# Ranking variants of a minibinder against a DUF2197 protein

The target is a DUF2197 domain-containing protein from Eubacteriales: MKNEAKENIEYKAQIRKVCPMCEREVILRLTNQQTMELEEYQRYGGLIQDRMPSQDRFGREFIKTGYCPECQEMLFHTECEDSVSYIINGVVK

The starting design is a 65-residue minibinder: RVLRAYDRYEYEVDGRPMRRAEVRMRRYEDGRTEAEGEAESDSETVAENALNMLIDLLLKLFDRQ

The two are predicted to dock like this:
């Protein structure tokens, strides 16, 4: 049963931040490609959309601001189509 | 009145912690803003970038108040 082994080998790293709006802990999981792109972004700066083309718009916003997908949907009036990469935990403190 | 904001950032690769940053900010009624933060990283440049990123975010949050 390994033809769907995507669930564990597609994620190399994770970013954990606190959403500034809802104050929940949010984890964004990154694939190997996204991890390499993030390393370049963190090392050299620049525009995140240019540095991380494999990351979707919601992930790029989370990396910059920490807003979770739900808060982004409320702020920008749009729907996140891919929430599989996120783990949303309880309020911090 | 004092506005307060807090953010932290942690980054792990293969379950190993690689980078961490944490910032607390306060804004007073007279417009003064104080920031206190720390960061750990495998590179000083990356640590500075992480602190600046958190500070920029919290300043934007204060502007939305």
């Amino acid at each position: 049963m390994k033809n769907e082994a995507k669930e564990n080998i597609e994620y190399k790293a994770q970013i954990r931040k606190v959403c500034p709006m809802c104050e929940r802990e949010v984890i964004l999981r990154l694939t190997n490609q996204q991890t390499m792109e993030l390393e370049e972004y963190q090392r050299y700066g620049g525009l995140i959309q240019d540095r991380m083309p494999s990351q979707d718009r919601f992930g790029r916003e989370f990396i910059k601001t920490g807003y979770c997908p739900e808060c982004q949907e409320m702020l920008f009036h749009t729907e996140c189509e891919d929430s599989v990469s996120y783990i949303i935990n309880g309020v911090v403190k | 009145r004092v506005l307060r904001a807090y953010d932290r950032y942690e980054y792990e690769v293969d379950g190993r912690p690689m980078r961490r940053a944490e910032v607390r900010m306060r804004r007073y009624e007279d417009g003064r803003t104080e920031a206190e933060g720390e960061a750990e990283s495998d590179s000083e440049t990356v640590a500075e970038n992480a602190l600046n990123m958190l500070i920029d975010l919290l300043l934007k949050l204060f502007d939305r108040q």

The site centers on the target strand from Lys12 to Val18, which pairs with the binder's first strand. A target helix presents Leu38, Glu39, Gln42 and Arg43 alongside it, and the binder's helix reaches a patch formed by target Pro20, Thr65 and Tyr67.

All structures and binding changes here are computed, and none has been measured. Each variant is built from and compared with the reference, the best design so far. Edited residues always belong to the binder.

## Val13 to Glu

What happens when Val13, at the end of the binder's first strand, becomes glutamate?

Result: The edit is a predicted loss. Val13 rests against target Lys12 and Ala13, and a carboxylate probably suits this close packing poorly, despite the nearby lysine. The variant cannot be placed reliably, so its contacts are unknown.

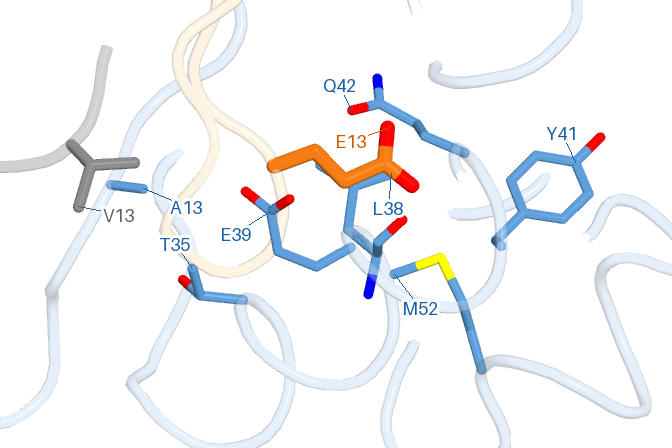
Val13 to Glu is overlaid on the reference pose, with the old side chain gray, the new one orange, and target residues including Ala13 and Leu38 blue. Dashes in these pictures mark polar contacts in a single prediction; only those that persist from model to model count as bonds in the text.

## Glu12 to Tyr and Arg64 to Gly

How does the binder fare with tyrosine at strand position 12 and glycine at helix position 64?

Result: Predicted binding is about the same, and the reference stays. Tyr12 keeps the backbone hydrogen bond to target Gln14, but trades glutamate's side-chain bonds to target Gln14 and Arg16 for packing against Gln14. Gly64 gives up only glancing contact with target Tyr67 and Leu75.

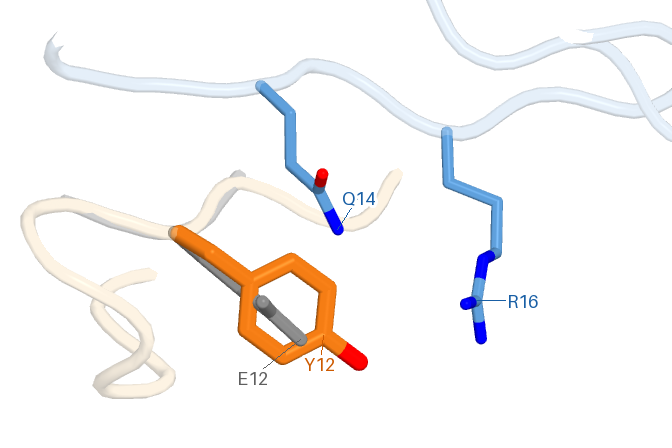
Glu12 to Tyr appears beside target Gln14 and Arg16.

## Glu12 to Asp

Does shortening Glu12 to aspartate matter if the charge stays?

Result: This variant is predicted to bind more weakly, and it has no dependable pose. The shorter acid may not reach target Gln14 or Arg16. Since the tyrosine variant managed without the Arg16 salt bridge, aspartate's poor fit to strands may also matter.

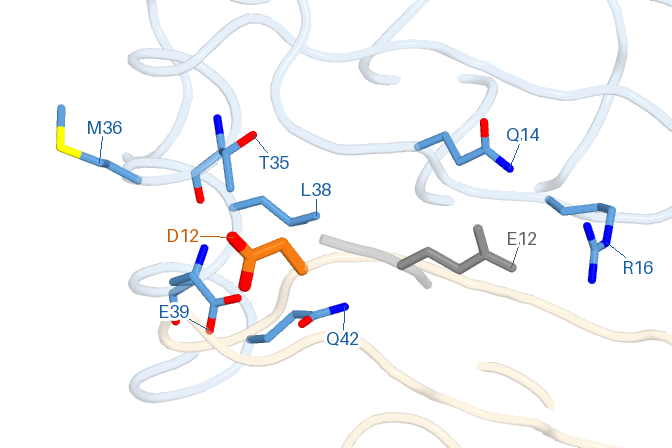
Glu12 to Asp is laid onto the reference pose with target Gln14 and Arg16.

## Tyr11 to Phe

What if Tyr11, in the first strand, becomes phenylalanine?

Result: The edit is computed to be unfavorable. Tyr11 lies against target Ala13, Leu38 and Glu39 and hydrogen-bonds to Glu39. The variant's position is uncertain, but only the hydroxyl is removed, which points to that bond as the cause.

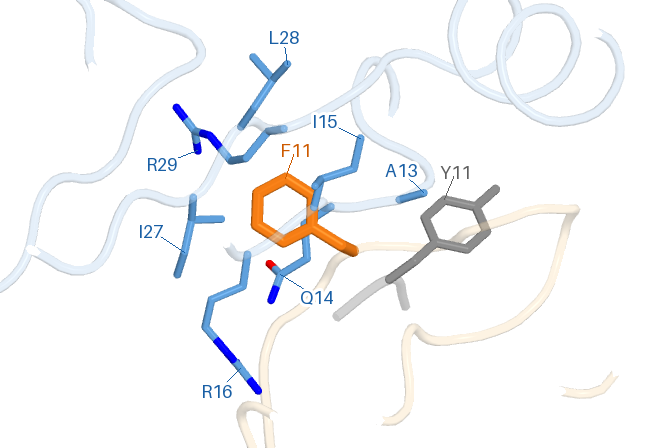
Tyr11 to Phe is overlaid on the reference pose, with target Ala13, Gln14 and Ile15 drawn.

## Asp7 to Gln

What does neutral glutamine do in place of Asp7 on the same strand?

Result: It brings a predicted gain, and this variant becomes the reference. Asp7 forms a salt bridge with target Lys17, whereas Gln7 packs against target Val18 and hydrogen-bonds to its backbone. The longer amide's reach to the main chain seems to outweigh both the lost charge pair and binder Val46's lost packing with target Gln42.

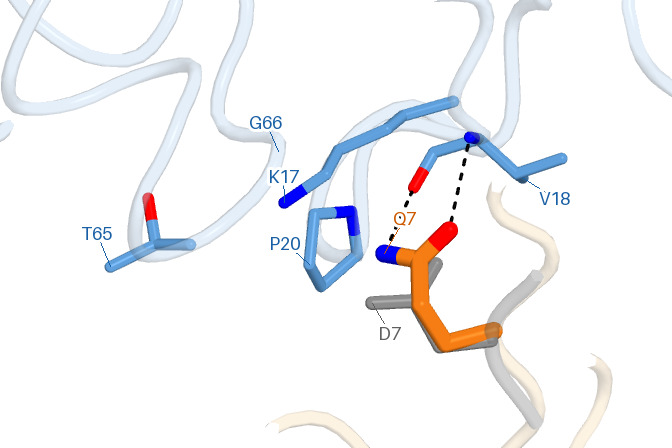
Asp7 to Gln is shown with target Lys17, Val18 and Thr65.

## Gln7 to Asp and Asp14 to Leu

What follows if Gln7 returns to aspartate while loop residue Asp14 becomes leucine?

Result: The pair gives a large predicted loss, with no trustworthy pose. It undoes the previous edit, and leucine cannot keep Asp14's salt bridge to target Lys12. Both edits probably contribute, though Leu14 is not tested alone.

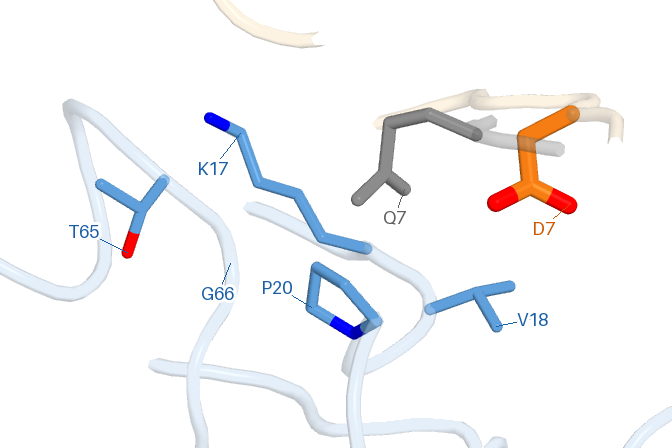
Gln7 to Asp is set on the reference pose near target Lys17 and Val18.

## Arg19 to Tyr

How does the binder's second strand take tyrosine in place of Arg19?

Result: The variant is expected to be a much weaker binder. Arg19 makes a salt bridge to target Glu39 and a hydrogen bond to target Gln42. Without a reliable pose the cause is uncertain, but a broad, rigid ring may fit poorly beside the target helix.

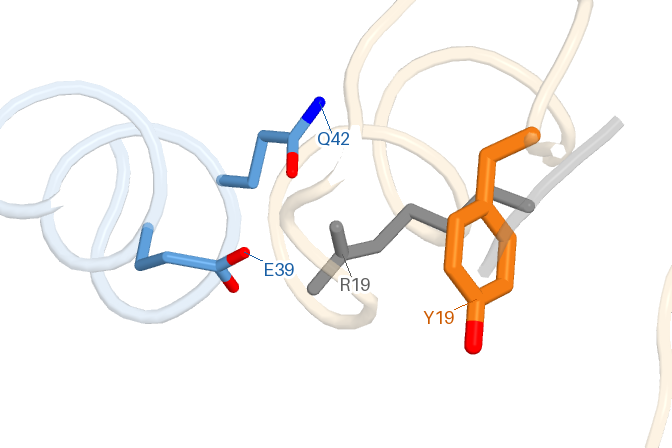
Arg19 to Tyr is overlaid on the reference pose beside target Glu39 and Gln42.

## Tyr9 to Arg

What is the effect of arginine in place of Tyr9, within the paired strand?

Result: Binding is predicted to be far weaker, and no clear placement emerges. Tyr9 packs against target Ile15 and Lys17 and hydrogen-bonds to target Gln42. Arginine likely sacrifices the ring's packing while bringing a positive charge near that lysine.

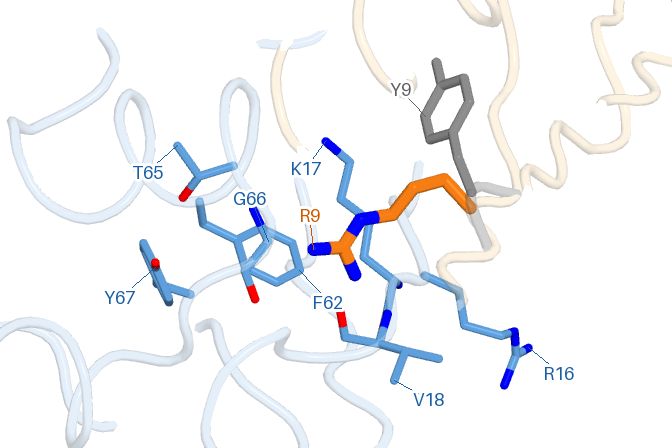
Tyr9 to Arg is laid onto the reference pose with target Arg16, Lys17 and Val18.

## Glu10 to Gln and Glu12 to Asp

What if the strand's Glu10 becomes glutamine and Glu12 becomes aspartate?

Result: Together they are computed to be strongly unfavorable, leaving the pose unresolved. Neutral Gln10 cannot keep the salt bridge to target Arg16, and Asp12 may miss the side-chain bond to target Gln14. Asp12 alone costs less in the starting design, hinting that the charge at position 10 matters too.

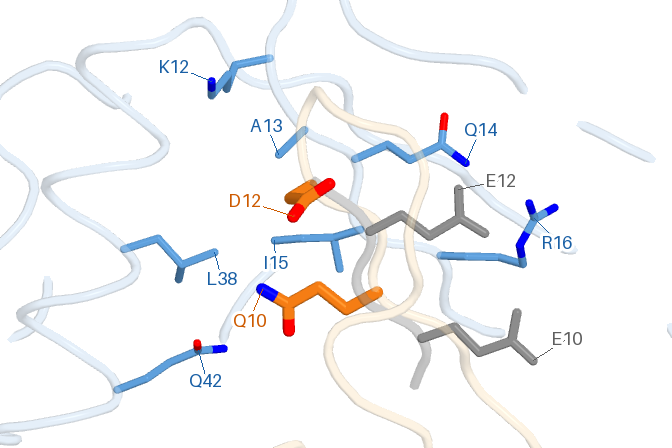
Glu10 to Gln and Glu12 to Asp are set on the reference pose with target Gln14 and Arg16.

## Glu10 to Trp and Val13 to Asp

How do tryptophan at position 10 and aspartate at 13 affect this strand?

Result: The predicted loss is large, and the new contacts cannot be established. Tryptophan removes the acid facing target Arg16, while aspartate puts charge where valine meets target Lys12 and Ala13. Either could be responsible.

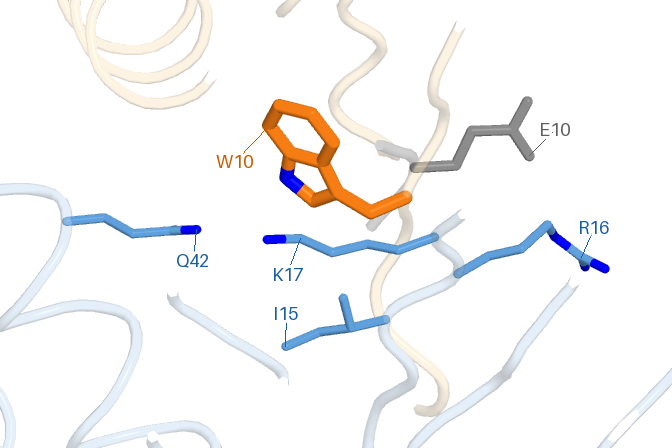
Glu10 to Trp is overlaid on the reference pose near target Ile15, Arg16 and Lys17.

## Arg8 to Lys and Asn49 to Phe

What comes of lysine at strand position 8 with phenylalanine at helix position 49?

Result: Predicted binding is essentially unchanged, so neither edit is kept. Lys8 preserves the salt bridge to target Glu25 and packs against it and target Arg16 and Val18. Phe49 leans on target Gln42, which Asn49 only grazes, while binder Tyr11 loses contact with target Ile15. Added packing need not yield a net benefit.

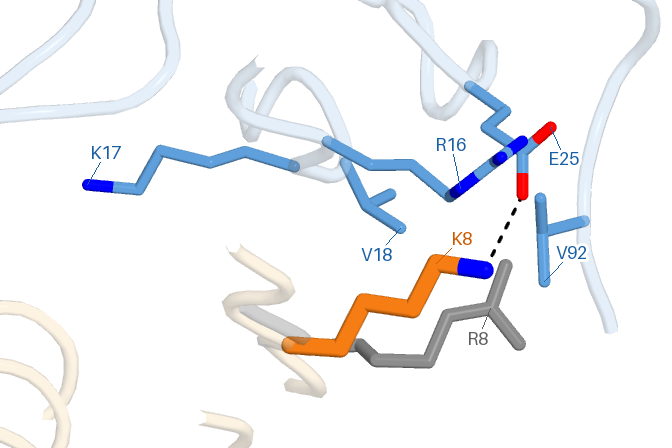
Arg8 to Lys appears with target Arg16, Val18 and Glu25.

## Glu12 to Asp and Leu61 to Val

What happens when Glu12 shortens to aspartate and helix residue Leu61 to valine?

Result: This variant is predicted to bind much more weakly and has no settled pose. Beyond the earlier cost of Asp12 opposite target Gln14, valine may fall short of target Pro20, which Leu61 contacts.

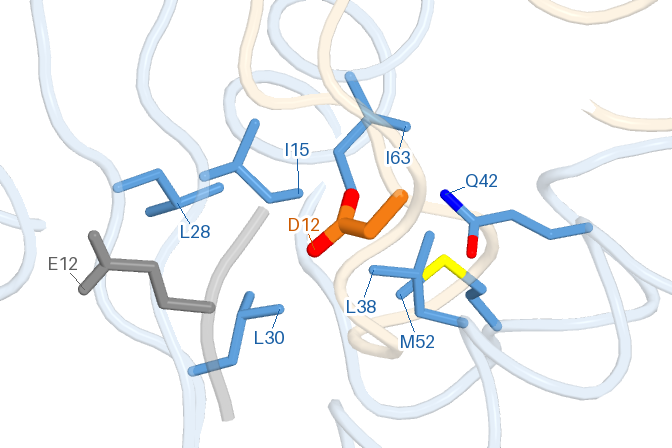
Glu12 to Asp is laid onto the reference pose, with target Ile15, Leu38 and Gln42 drawn.

## Arg19 to Val and Leu61 to Phe

How does the design respond to valine at position 19 and phenylalanine at 61?

Result: It is expected to be a stronger binder and becomes the reference. Phe61 keeps the contact with target Pro20 and adds target Tyr67, both natural partners for an aromatic ring. Val19 drops arginine's bonds to target Glu39 and Gln42, and binder Tyr11 loses packing with target Ala13 and Ile15. Ring packing or valine's preference for strands could help, but neither edit is isolated.

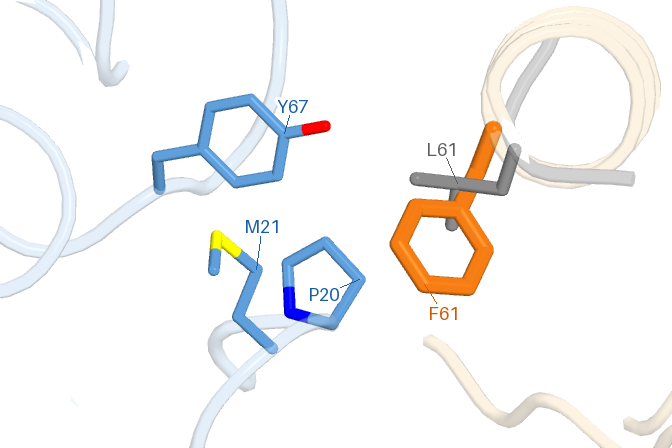
Leu61 to Phe is shown with target Pro20, Met21 and Tyr67.

## Leu57 to Gly

What if Leu57, in the binder's helix, becomes glycine?

Result: The edit gives a large predicted gain and is carried forward. Leu57 packs against target Thr65, whereas Gly57 only brushes target Lys64 and Thr65. Binder Gln7 gains packing with target Lys17 and a hydrogen bond to the Thr65 backbone, and binder Tyr11 regains target Ala13.

In exchange, binder Arg8 loses its backbone bond to target Val18, and binder Glu12 its packing with target Gln14. Glycine usually destabilizes helices, but removing bulk here may let the partners settle together better.

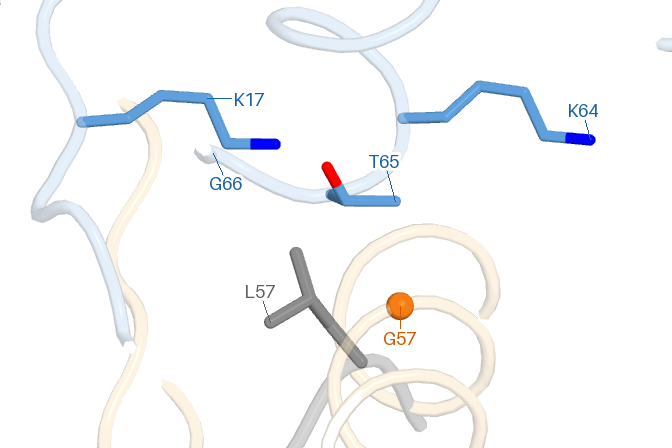
Leu57 to Gly appears beside target Lys64, Thr65 and Gly66.

## Arg8 to Asp and Thr45 to Leu

What do aspartate at strand position 8 and leucine at helix position 45 do?

Result: The pair is computed to be unfavorable. Asp8 makes a backbone bond to target Val18 but loses arginine's packing there and its salt bridge to target Glu25. Leu45, like threonine, only skims the target, while binder Val46 and Asn49 lose contacts with target Arg43. Charge reversal is a plausible cause, though not separately tested.

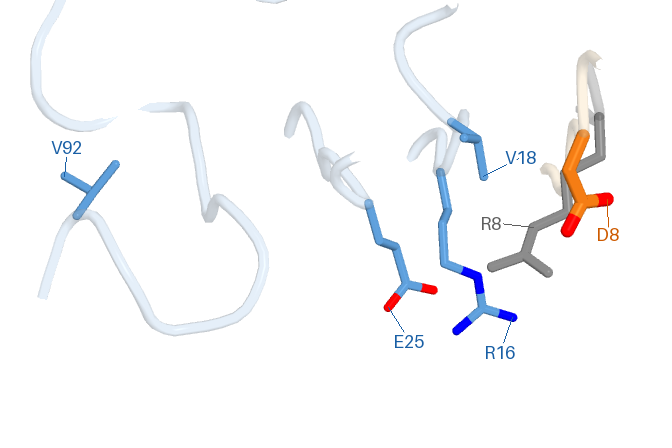
Arg8 to Asp is shown with target Arg16, Val18 and Glu25.

## Glu10 to Tyr and Gly57 to Asn

How does tyrosine at strand position 10 combine with asparagine at helix position 57?

Result: The combination is a large predicted loss. Tyr10 keeps the backbone bond and packing with target Arg16 but loses the salt bridge. Asn57 bonds to the backbone of target Lys64 and packs against target Thr65, while binder Met53 loses target Ile63 and Lys64, and binder Gln7 loses target Lys17. The missing charge, the restored bulk or both may outweigh new contacts from binder Arg8 and Arg64.

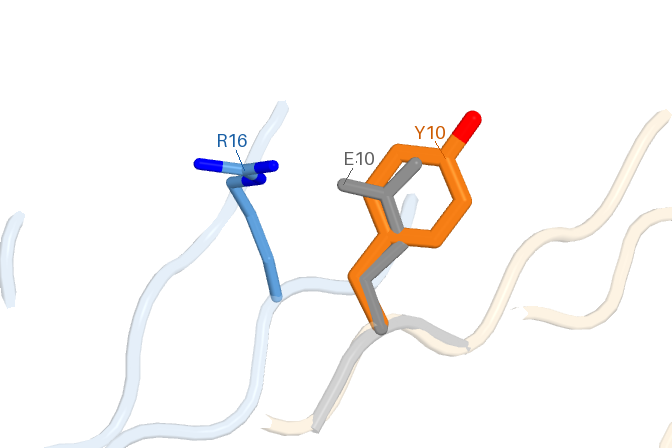
Glu10 to Tyr appears beside target Arg16.

## The overall best design

The Leu57 to Gly variant ranks highest. It also carries Asp7 to Gln, Arg19 to Val and Leu61 to Phe, and is predicted to bind far more tightly than the start.

Its sequence is: RVLRAYQRYEYEVDGRPMVRAEVRMRRYEDGRTEAEGEAESDSETVAENALNMLIDGLLKFFDRQ

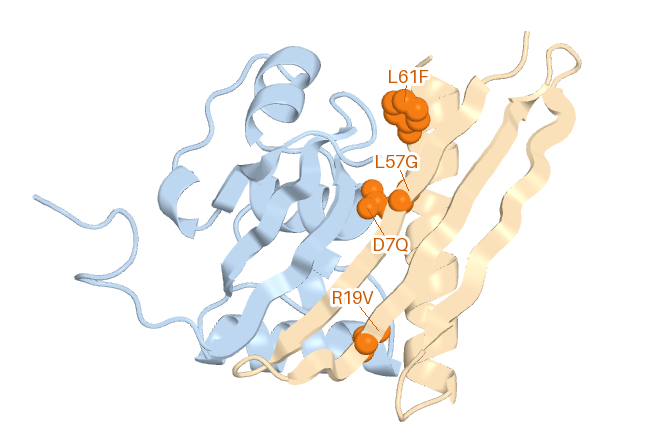
The whole complex shows the target in pale blue and the binder in pale orange, with side chains that differ from the start as orange spheres.

## What this target wants

The predictions favor a binder strand paired with the target's strand. One face needs complementary charges: arginine or lysine at position 8 for target Glu25, and glutamate at 10 for target Arg16. Position 12 suits glutamate and appears to tolerate tyrosine. On the other face, they favor Gln7 for reaching the target backbone, tyrosines at 9 and 11 for packing and hydrogen bonding, and nonpolar Val13. Just beyond, binder Asp14 pairs with target Lys12.

On the binder's helix, they favor glycine at 57 opposite target Thr65 and, together with Val19, phenylalanine at 61 against target Pro20 and Tyr67. They disfavor binder Arg9, Phe11, Asp12, Glu13 and Tyr19. Evidence from paired edits also argues against an acid at 8 or removing the acids at 10 and 14.